# Fitting a nanobody to a helix-turn-helix regulator

How can flexible loops grip a helix? A helix uses most of its backbone hydrogen bonds internally, so a binder must work largely with side chains, covering greasy ones without leaving charged ones stranded away from water. Our target is a helix-turn-helix transcriptional regulator from Actinomycetes, possibly just one domain of it.

Target: MPHASPLERALAERLGLTLRTLREERGLTQEVVAQRSDISRQHLQLLEAGIARRQSREPSNPRIGTLVALAGTLGVPVAQLVDDVFGRQAG

Starting nanobody: QVQLQESGGGLVQAGGSLTLSCAVSGLTFSTYSMGWFRQAPGKEREFVAAIYRSGGYTYYTDSVKGRFTISRDNAKNTVFLQMNSLKPEDTAVYYCAAGARGVLGFRYFIEDLEYWGQGTQVTVSS

Folding the sequences together gives this model.
Amino acid sequence: MPHASPLERALAERLGLTLRTLREERGLTQEVVAQRSDISRQHLQLLEAGIARRQSREPSNPRIGTLVALAGTLGVPVAQLVDDVFGRQAG
Amino acid sequence: QVQLQESGGGLVQAGGSLTLSCAVSGLTFSTYSMGWFRQAPGKEREFVAAIYRSGGYTYYTDSVKGRFTISRDNAKNTVFLQMNSLKPEDTAVYYCAAGARGVLGFRYFIEDLEYWGQGTQVTVSS
Repeated sequence: MPHASPLERALAERLGLTLRTLREERGLTQEVVAQRSDISRQHLQLLEAGIARRQSREPSNPRIGTLVALAGTLGVPVAQLVDDVFGRQAG
Repeated sequence: QVQLQESGGGLVQAGGSLTLSCAVSGLTFSTYSMGWFRQAPGKEREFVAAIYRSGGYTYYTDSVKGRFTISRDNAKNTVFLQMNSLKPEDTAVYYCAAGARGVLGFRYFIEDLEYWGQGTQVTVSS
């Protein structure tokens, strides 16, 4: 199995923290957010933990469509979500 | 060459209002998210509010929600903090900061913030 880089792990953890923060600020449960985003609650739980699988604990790497759905559910522009997680300095 | 200059601080009675401004020069303001922090005597600097570079998203610490409003005017390269219903606990030096990320970076990734102002004192008397 390929090993995730330290950078890849860090980004997955930032995504998880970002998603959890946005959800908690809105007073929403994982169940509600997952249902509205058309993903399982287990999938959202793993995303918030920054992992793709419990056993291997590989860093999560969600599809663009999943990010779009979550951003819509959480009421933020996808661009802001991307900036909060993956953005670096402009320029 | 980049400058963040806060103004609008002062002494105000509890229950009063104050508007802080932060004028920004030396950077492309519209590409930066902006935020406010505060530091009370003997305490660590804490996050207050942030606003996304487009102005379309804001984020506040719990203790100021409903009382403080962050806004920005990209034509004037200025970010504002309207502070209403002030309490003695709001007494602090208030700093503006700039980062090229979204607004959660101001609370959770403070080390990524590039530029800081020198601060303006707000004192709320009982």

Structures and binding effects here are computational predictions, with no experimental measurements behind them. Each design is compared with the parent, the best sequence so far, and the starting nanobody has no reliably predicted pose. Numbering runs sequentially along each chain rather than by an antibody scheme. Replacements are always in the nanobody, whose binding loops are CDR1, CDR2 and CDR3.

## F109I

Problem: What happens when F109I swaps a CDR3 aromatic ring for a branched aliphatic group?

Solution: The replacement is predicted to impair binding. Neither sequence docks convincingly, so contacts cannot tell us why. Phe109 stays.

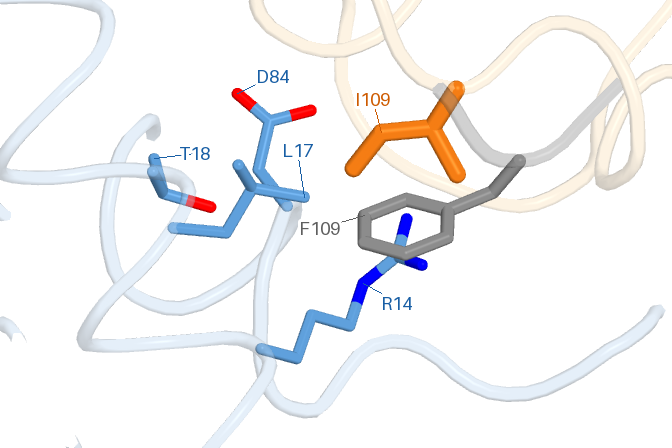
F109I near target Arg14, Leu17, Thr18 and Asp84, with the old side chain gray, the new one orange and target residues blue. Only one of the repeated predictions is pictured each time, with dashes for its possible hydrogen bonds; some don't hold up in repeat predictions, and the text doesn't count them.

## G102K and E114N

Problem: G102K and E114N both make CDR3 more positive. Does that help?

Solution: The pair is computed to be unfavorable. The pose remains uncertain, leaving no structural explanation, and the starting sequence is still the parent.

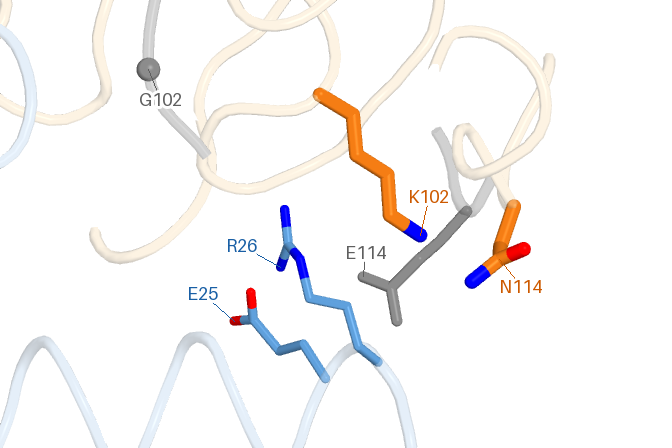
G102K and E114N with target Glu25 and Arg26, the old binder laid onto the new pose.

## L104T and Y108D

Problem: How does CDR3 fare with the smaller, more polar side chains of L104T and Y108D?

Solution: The modelled interface improves, and this design becomes the parent. A credible pose appears, with Thr104 against target Thr21 and Leu22 and hydrogen-bonding to Asp84 through both side chain and backbone. Binder Asp108 touches target Leu17 and hydrogen-bonds to Thr21. These bonds may help fix the loop, though the replacements cannot be credited separately.

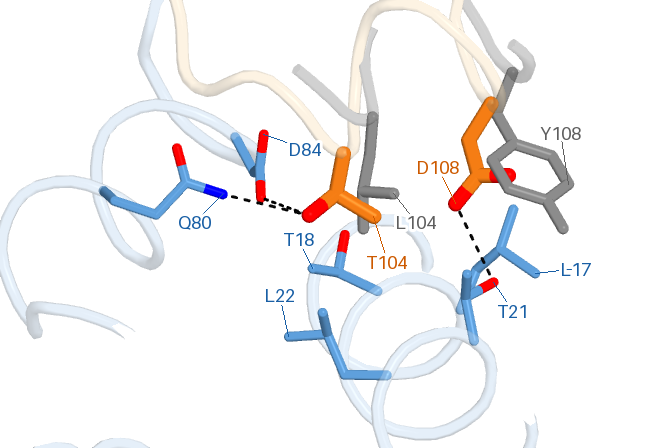
L104T and Y108D among target Leu17, Thr18, Thr21, Leu22, Gln80 and Asp84.

## R101Y

Problem: Can a neutral ring stand in for a CDR3 arginine, as in R101Y?

Solution: Binding is predicted to be severely impaired, and the pose becomes unreliable. The parent's Arg101 lies near target Arg14, so removing its charge looks attractive. But it also hydrogen-bonds to the target's Asp84 backbone and rests against Gly87, which may outweigh the repulsion.

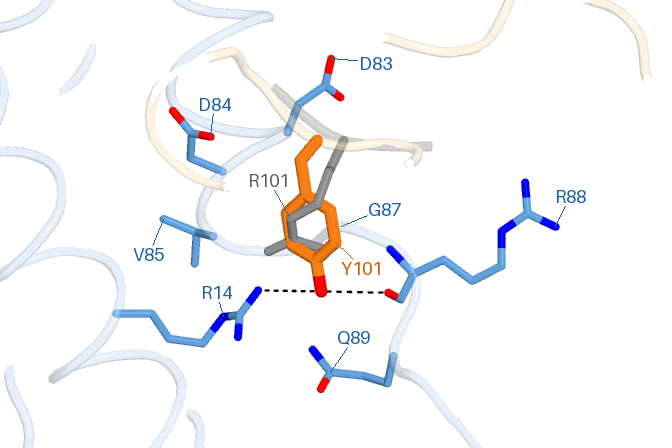
R101Y beside target Arg14, Asp83, Asp84 and Gly87.

## Y32R and R101T

Problem: What if Y32R adds an arginine to CDR1 while R101T takes one from CDR3?

Solution: The modelled interface deteriorates sharply, and no dependable pose remains. Tyr32 only grazes target Ala90 in the parent. Losing Arg101 is the likelier cause, given the previous design, although Arg32 may contribute.

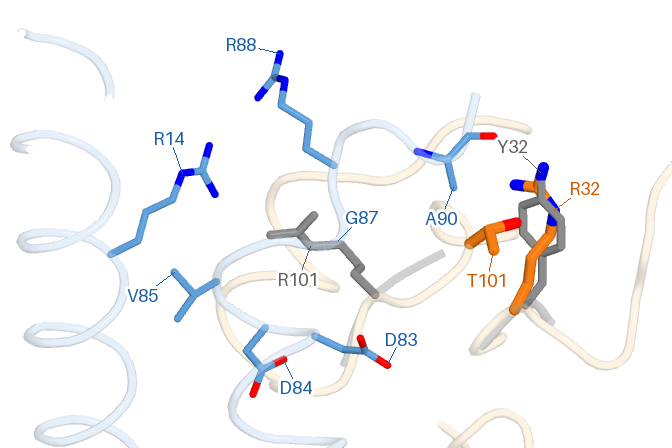
R101T and Y32R with target Arg14, Asp84, Gly87 and Ala90, the variant laid onto the parent's pose.

## D108L and I110S

Problem: D108L makes one CDR3 position greasy and I110S makes another polar. What is the net effect?

Solution: It is computed to be favorable, and both replacements pass into the new parent. Leu108 gives up aspartate's hydrogen bond but lies against target Leu17 and Thr21, a plausible home for hydrocarbon. Position 110 has no lasting target contact either way, though an indirect effect is possible. Binder Ala100 and Arg101 gain hydrogen bonds to the backbone of target Arg88 and Gly87, respectively, while Thr104 leaves Leu22.

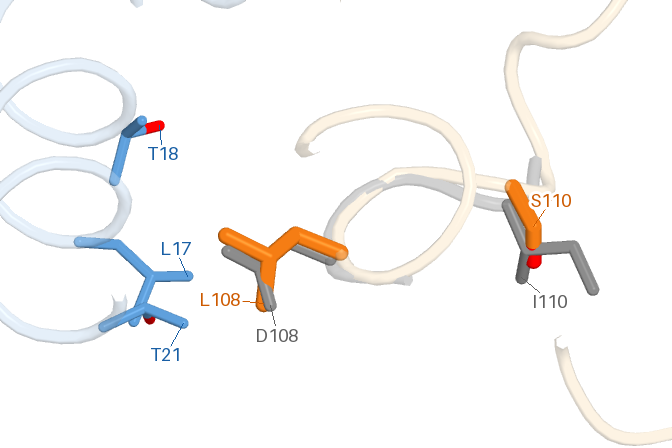
D108L and I110S with target Leu17, Thr18 and Thr21.

## Y52R and V103L

Problem: What follows from adding a charge to CDR2 with Y52R and lengthening a CDR3 side chain with V103L?

Solution: The pair is predicted to impair binding greatly. Tyr52 lies against target Gln80 and Asp83, hydrogen-bonding to Asp83 and the Ala79 backbone. Arg52 makes a salt bridge with Asp83 but loses the Ala79 bond. Leu103 keeps valine's backbone bonds and adds contact with target Gln80, yet the Thr104 bond to Gln80 and the Arg101 bond to Gly87 disappear. The new salt bridge apparently cannot repay these losses.

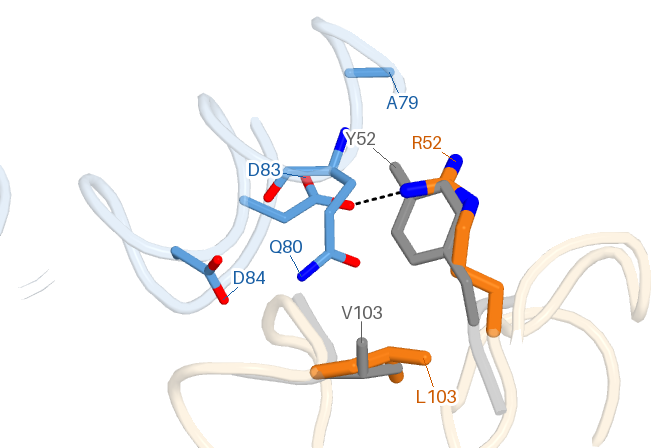
Y52R and V103L facing target Ala79, Gln80, Asp83 and Asp84.

## Y59E and G102R

Problem: How do an acid in CDR2, Y59E, and a base in CDR3, G102R, fare together?

Solution: They are computed to be highly unfavorable, and docking becomes uncertain. Tyr59 touches and hydrogen-bonds to target Glu25, which a glutamate would probably repel. Gly102 makes a backbone-to-backbone bond with target Asp83, an approach that may leave little room for arginine. Either replacement could be responsible.

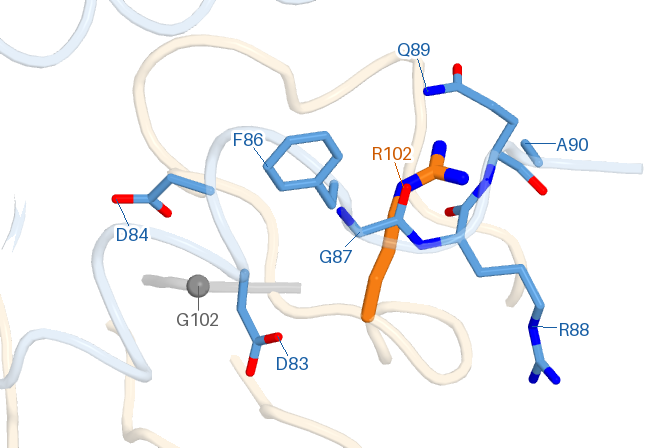
G102R near target Asp83, Asp84 and Gly87, the variant laid onto the parent's pose.

## A100Q and G102H

Problem: Does CDR3 benefit from the larger polar groups of A100Q and G102H?

Solution: The modelled interface deteriorates badly. Gln100 hydrogen-bonds to target Arg88 and His102 touches Gln80, but their predecessors' backbone-to-backbone bonds, to Arg88 and Asp83, are gone. Binder Phe109 gains contact with target Asp84, while Tyr52 loses its Ala79 bond and its fit against Gln80 and Asp83. Added bulk seems to disturb neighboring loops.

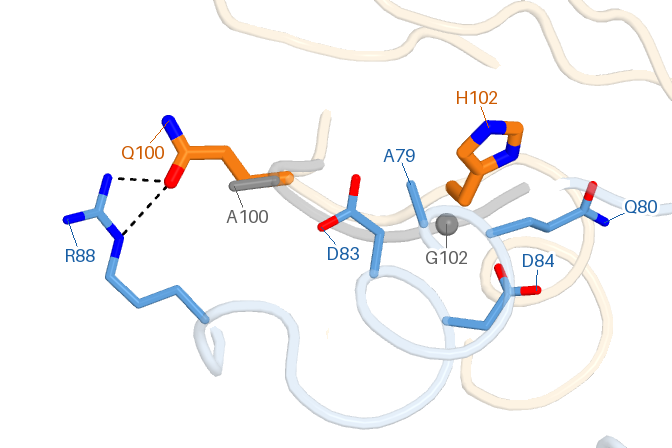
A100Q and G102H with target Ala79, Gln80, Asp83, Asp84 and Arg88.

## R53G and D112G

Problem: What happens when R53G in CDR2 and D112G in CDR3 remove opposite charges?

Solution: Predicted binding is heavily impaired, with no trustworthy pose. Net charge is unchanged, but Arg53 forms a salt bridge with target Asp83 in the parent, as Asp112 does with target Arg14. Glycine supplies neither and may also loosen the loops.

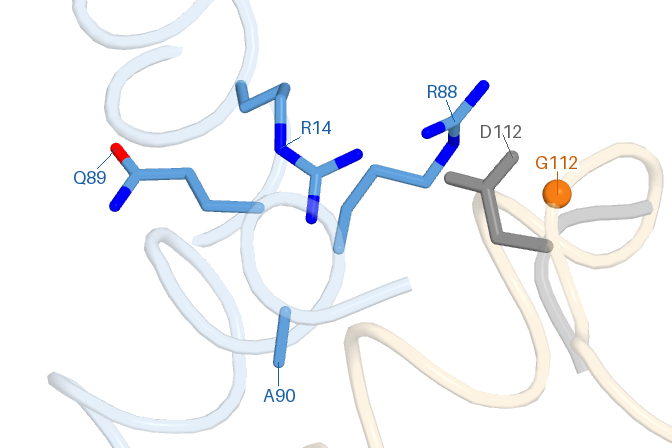
D112G near target Arg14, Arg88, Gln89 and Ala90.

## G105A

Problem: What difference does one methyl group make in CDR3, through G105A?

Solution: The replacement is predicted to improve binding and joins the parent. Ala105 retains glycine's backbone hydrogen bond to target Asp84 and now also nestles against that residue. Arg101 loses its bond to the Asp84 backbone, so the added contact, and perhaps a stiffer loop, appear to be worth more.

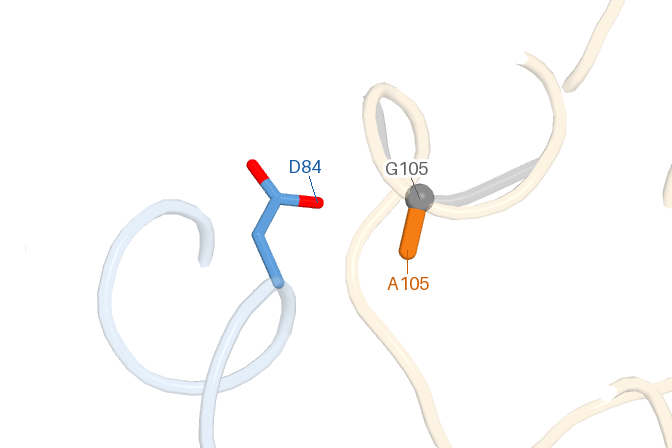
G105A beside target Asp84.

## A100S and T104A

Problem: A100S adds a hydroxyl to CDR3 and T104A removes one. Is the trade even?

Solution: It is computed to be strongly unfavorable. Position 100 only brushes the target in either design. Thr104 touches target Thr18 and hydrogen-bonds to Gln80 and Asp84, whereas Ala104 keeps just the backbone bond to Asp84. Gly102 gains a bond to target Asp84, but Tyr52 loses Ala79 and Tyr57 loses Val76 and Gln80. The missing threonine is the likelier culprit, though it is not isolated.

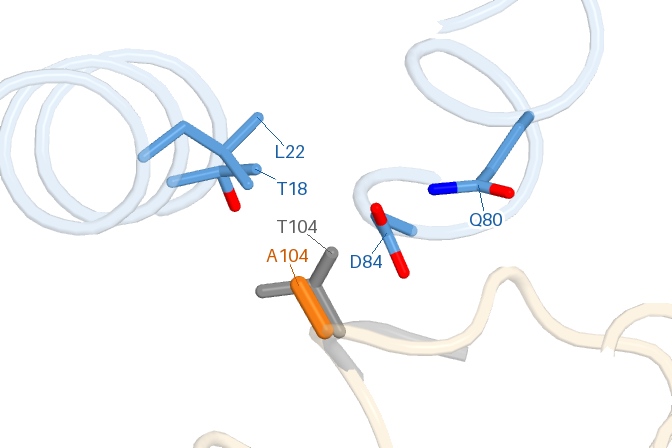
T104A among target Thr18, Leu22, Gln80 and Asp84.

## Y57F and L108V

Problem: What comes of trimming CDR2 with Y57F and CDR3 with L108V?

Solution: The modelled interface deteriorates. Like tyrosine, Phe57 covers target Val76, Pro77 and Gln80. Val108 still meets target Leu17 and Thr21 but misses Thr18, which leucine reaches in the parent. That shortfall may explain the result, even though Thr104 regains contact with Leu22.

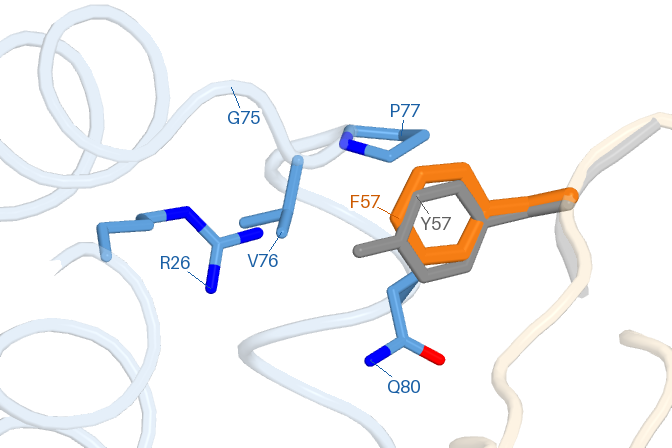
Y57F beside target Arg26, Val76, Pro77 and Gln80.

## D112Y

Problem: How does a large neutral side chain compare with a small acid in CDR3, as in D112Y?

Solution: Tyrosine is predicted to impair binding. It touches target Arg14 and Gln89, hydrogen-bonds to Arg14 and pairs backbones with Ala90, while Arg101 recovers its bond to Asp84. What goes is the salt bridge between Asp112 and target Arg14. Here charge pairing seems to count for more than extra contacts.

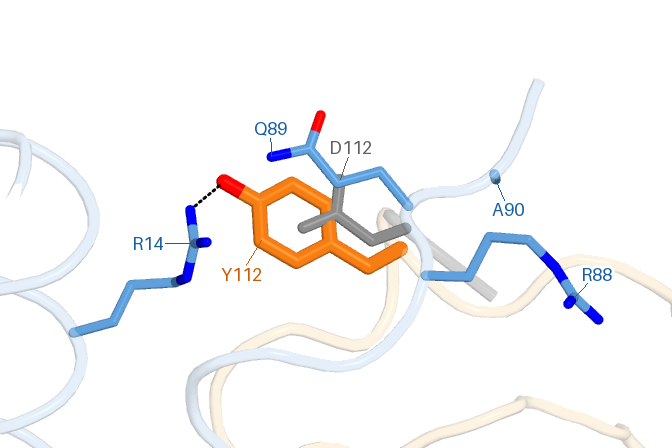
D112Y with target Arg14, Arg88, Gln89 and Ala90.

## R53W and T104L

Problem: What do the hydrophobic replacements R53W in CDR2 and T104L in CDR3 achieve?

Solution: Together they are computed to be unfavorable. Trp53 leans on target Arg88 instead of bridging to Asp83. Leu104 covers target Thr18, Thr21 and Leu22 but lacks threonine's side-chain hydrogen bonds. Tyr52 also loses its bond to target Ala79, Val103 its bond to Gln80, and Tyr57 its contact with Val76. Greasy contact appears a poor substitute for this polar network.

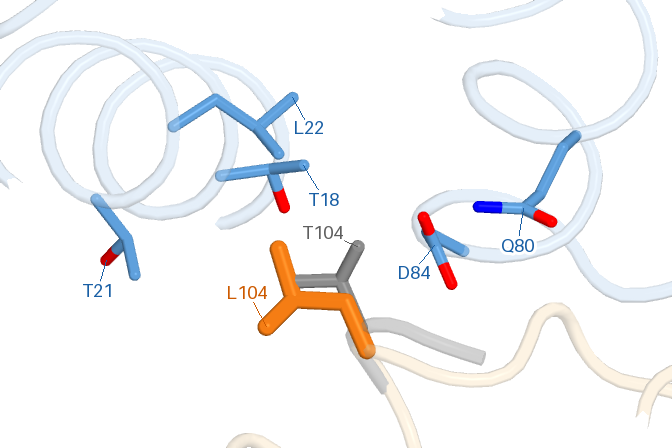
T104L among target Thr18, Thr21, Leu22, Gln80 and Asp84.

## Y52G and Y59F

Problem: In CDR2, Y52G removes a whole side chain and Y59F just a hydroxyl. How does the design respond?

Solution: Its modelled interface deteriorates greatly. Gly52 holds none of tyrosine's contacts with target Ala79, Gln80 and Asp83, and Val103 loses its Gln80 bond. Phe59 still touches target Glu25, without the hydrogen bond. Binder Lys65 gains a salt bridge to Glu25, but binder Asp62 brings a like charge close. The missing ring at 52 probably costs most.

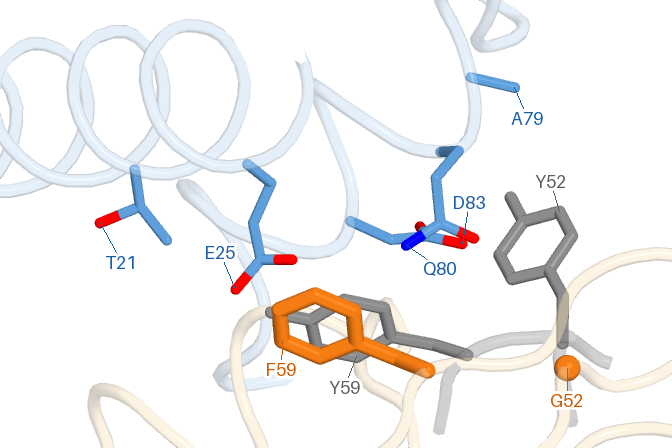
Y52G and Y59F with target Thr21, Glu25, Ala79, Gln80 and Asp83.

## R53G and L108F

Problem: What if R53G shrinks a CDR2 residue while L108F enlarges one in CDR3?

Solution: The pair is predicted to impair binding severely. Gly53 gives up the salt bridge to target Asp83. Phe108 keeps target Leu17 and Thr21 but loses Thr18, and Thr104 loses its Gln80 bond. Since both valine and phenylalanine miss Thr18, shape may matter more than size at 108.

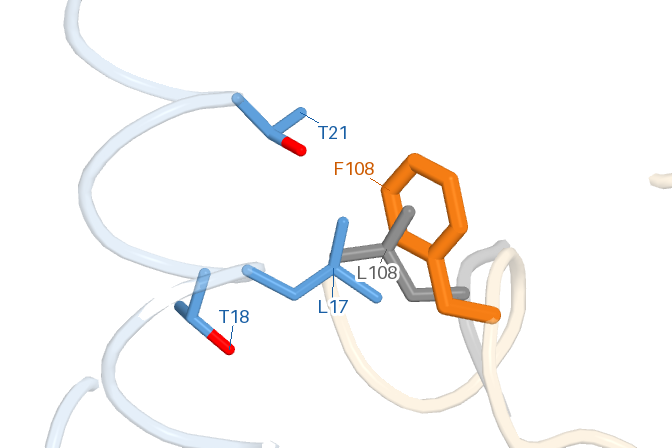
L108F beside target Leu17, Thr18 and Thr21.

## What this target wants

The best design is the parent established by G105A. Relative to the start it carries L104T, G105A, Y108L and I110S, all in CDR3, and its modelled interface is greatly improved and confidently predicted.

Final nanobody: QVQLQESGGGLVQAGGSLTLSCAVSGLTFSTYSMGWFRQAPGKEREFVAAIYRSGGYTYYTDSVKGRFTISRDNAKNTVFLQMNSLKPEDTAVYYCAAGARGVTAFRLFSEDLEYWGQGTQVTVSS

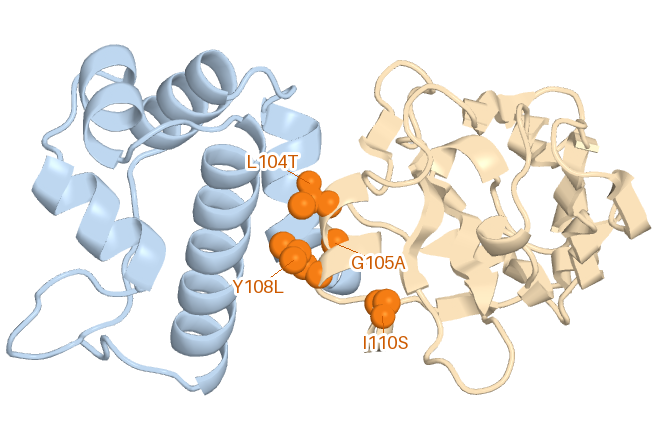
The whole final complex, with the target pale blue, the binder pale orange and side chains that differ from the start as orange spheres.

The predictions favor a CDR3 whose backbone at 102 to 105 hydrogen-bonds to target Gln80, Asp83 and Asp84. That suggests glycine at 102, threonine at 104 for its hydroxyl, and alanine at 105 for a close fit. Beside this polar core, they favor leucine at 108 against target Leu17, Thr18 and Thr21, with Phe109 covering Arg14 and Leu17.

In CDR2, the predictions favor tyrosines at 52 and 59 for ring contact and hydrogen bonding, and an aromatic ring at 57 over target Val76 and Pro77. Charges pair up, binder Arg53 with target Asp83, Asp112 with Arg14, and the untested Arg107 with Glu25. Arg101 is worth keeping despite its like-charged neighbor.

Many of these preferences rest on paired replacements, with only 101, 105 and 112 tested alone in a docked parent. Within that limit, the predictions argue against bulk at 100 and 102, against stripping side chains to glycine, and against giving up the salt bridges or the Thr104 hydroxyl for more surface contact.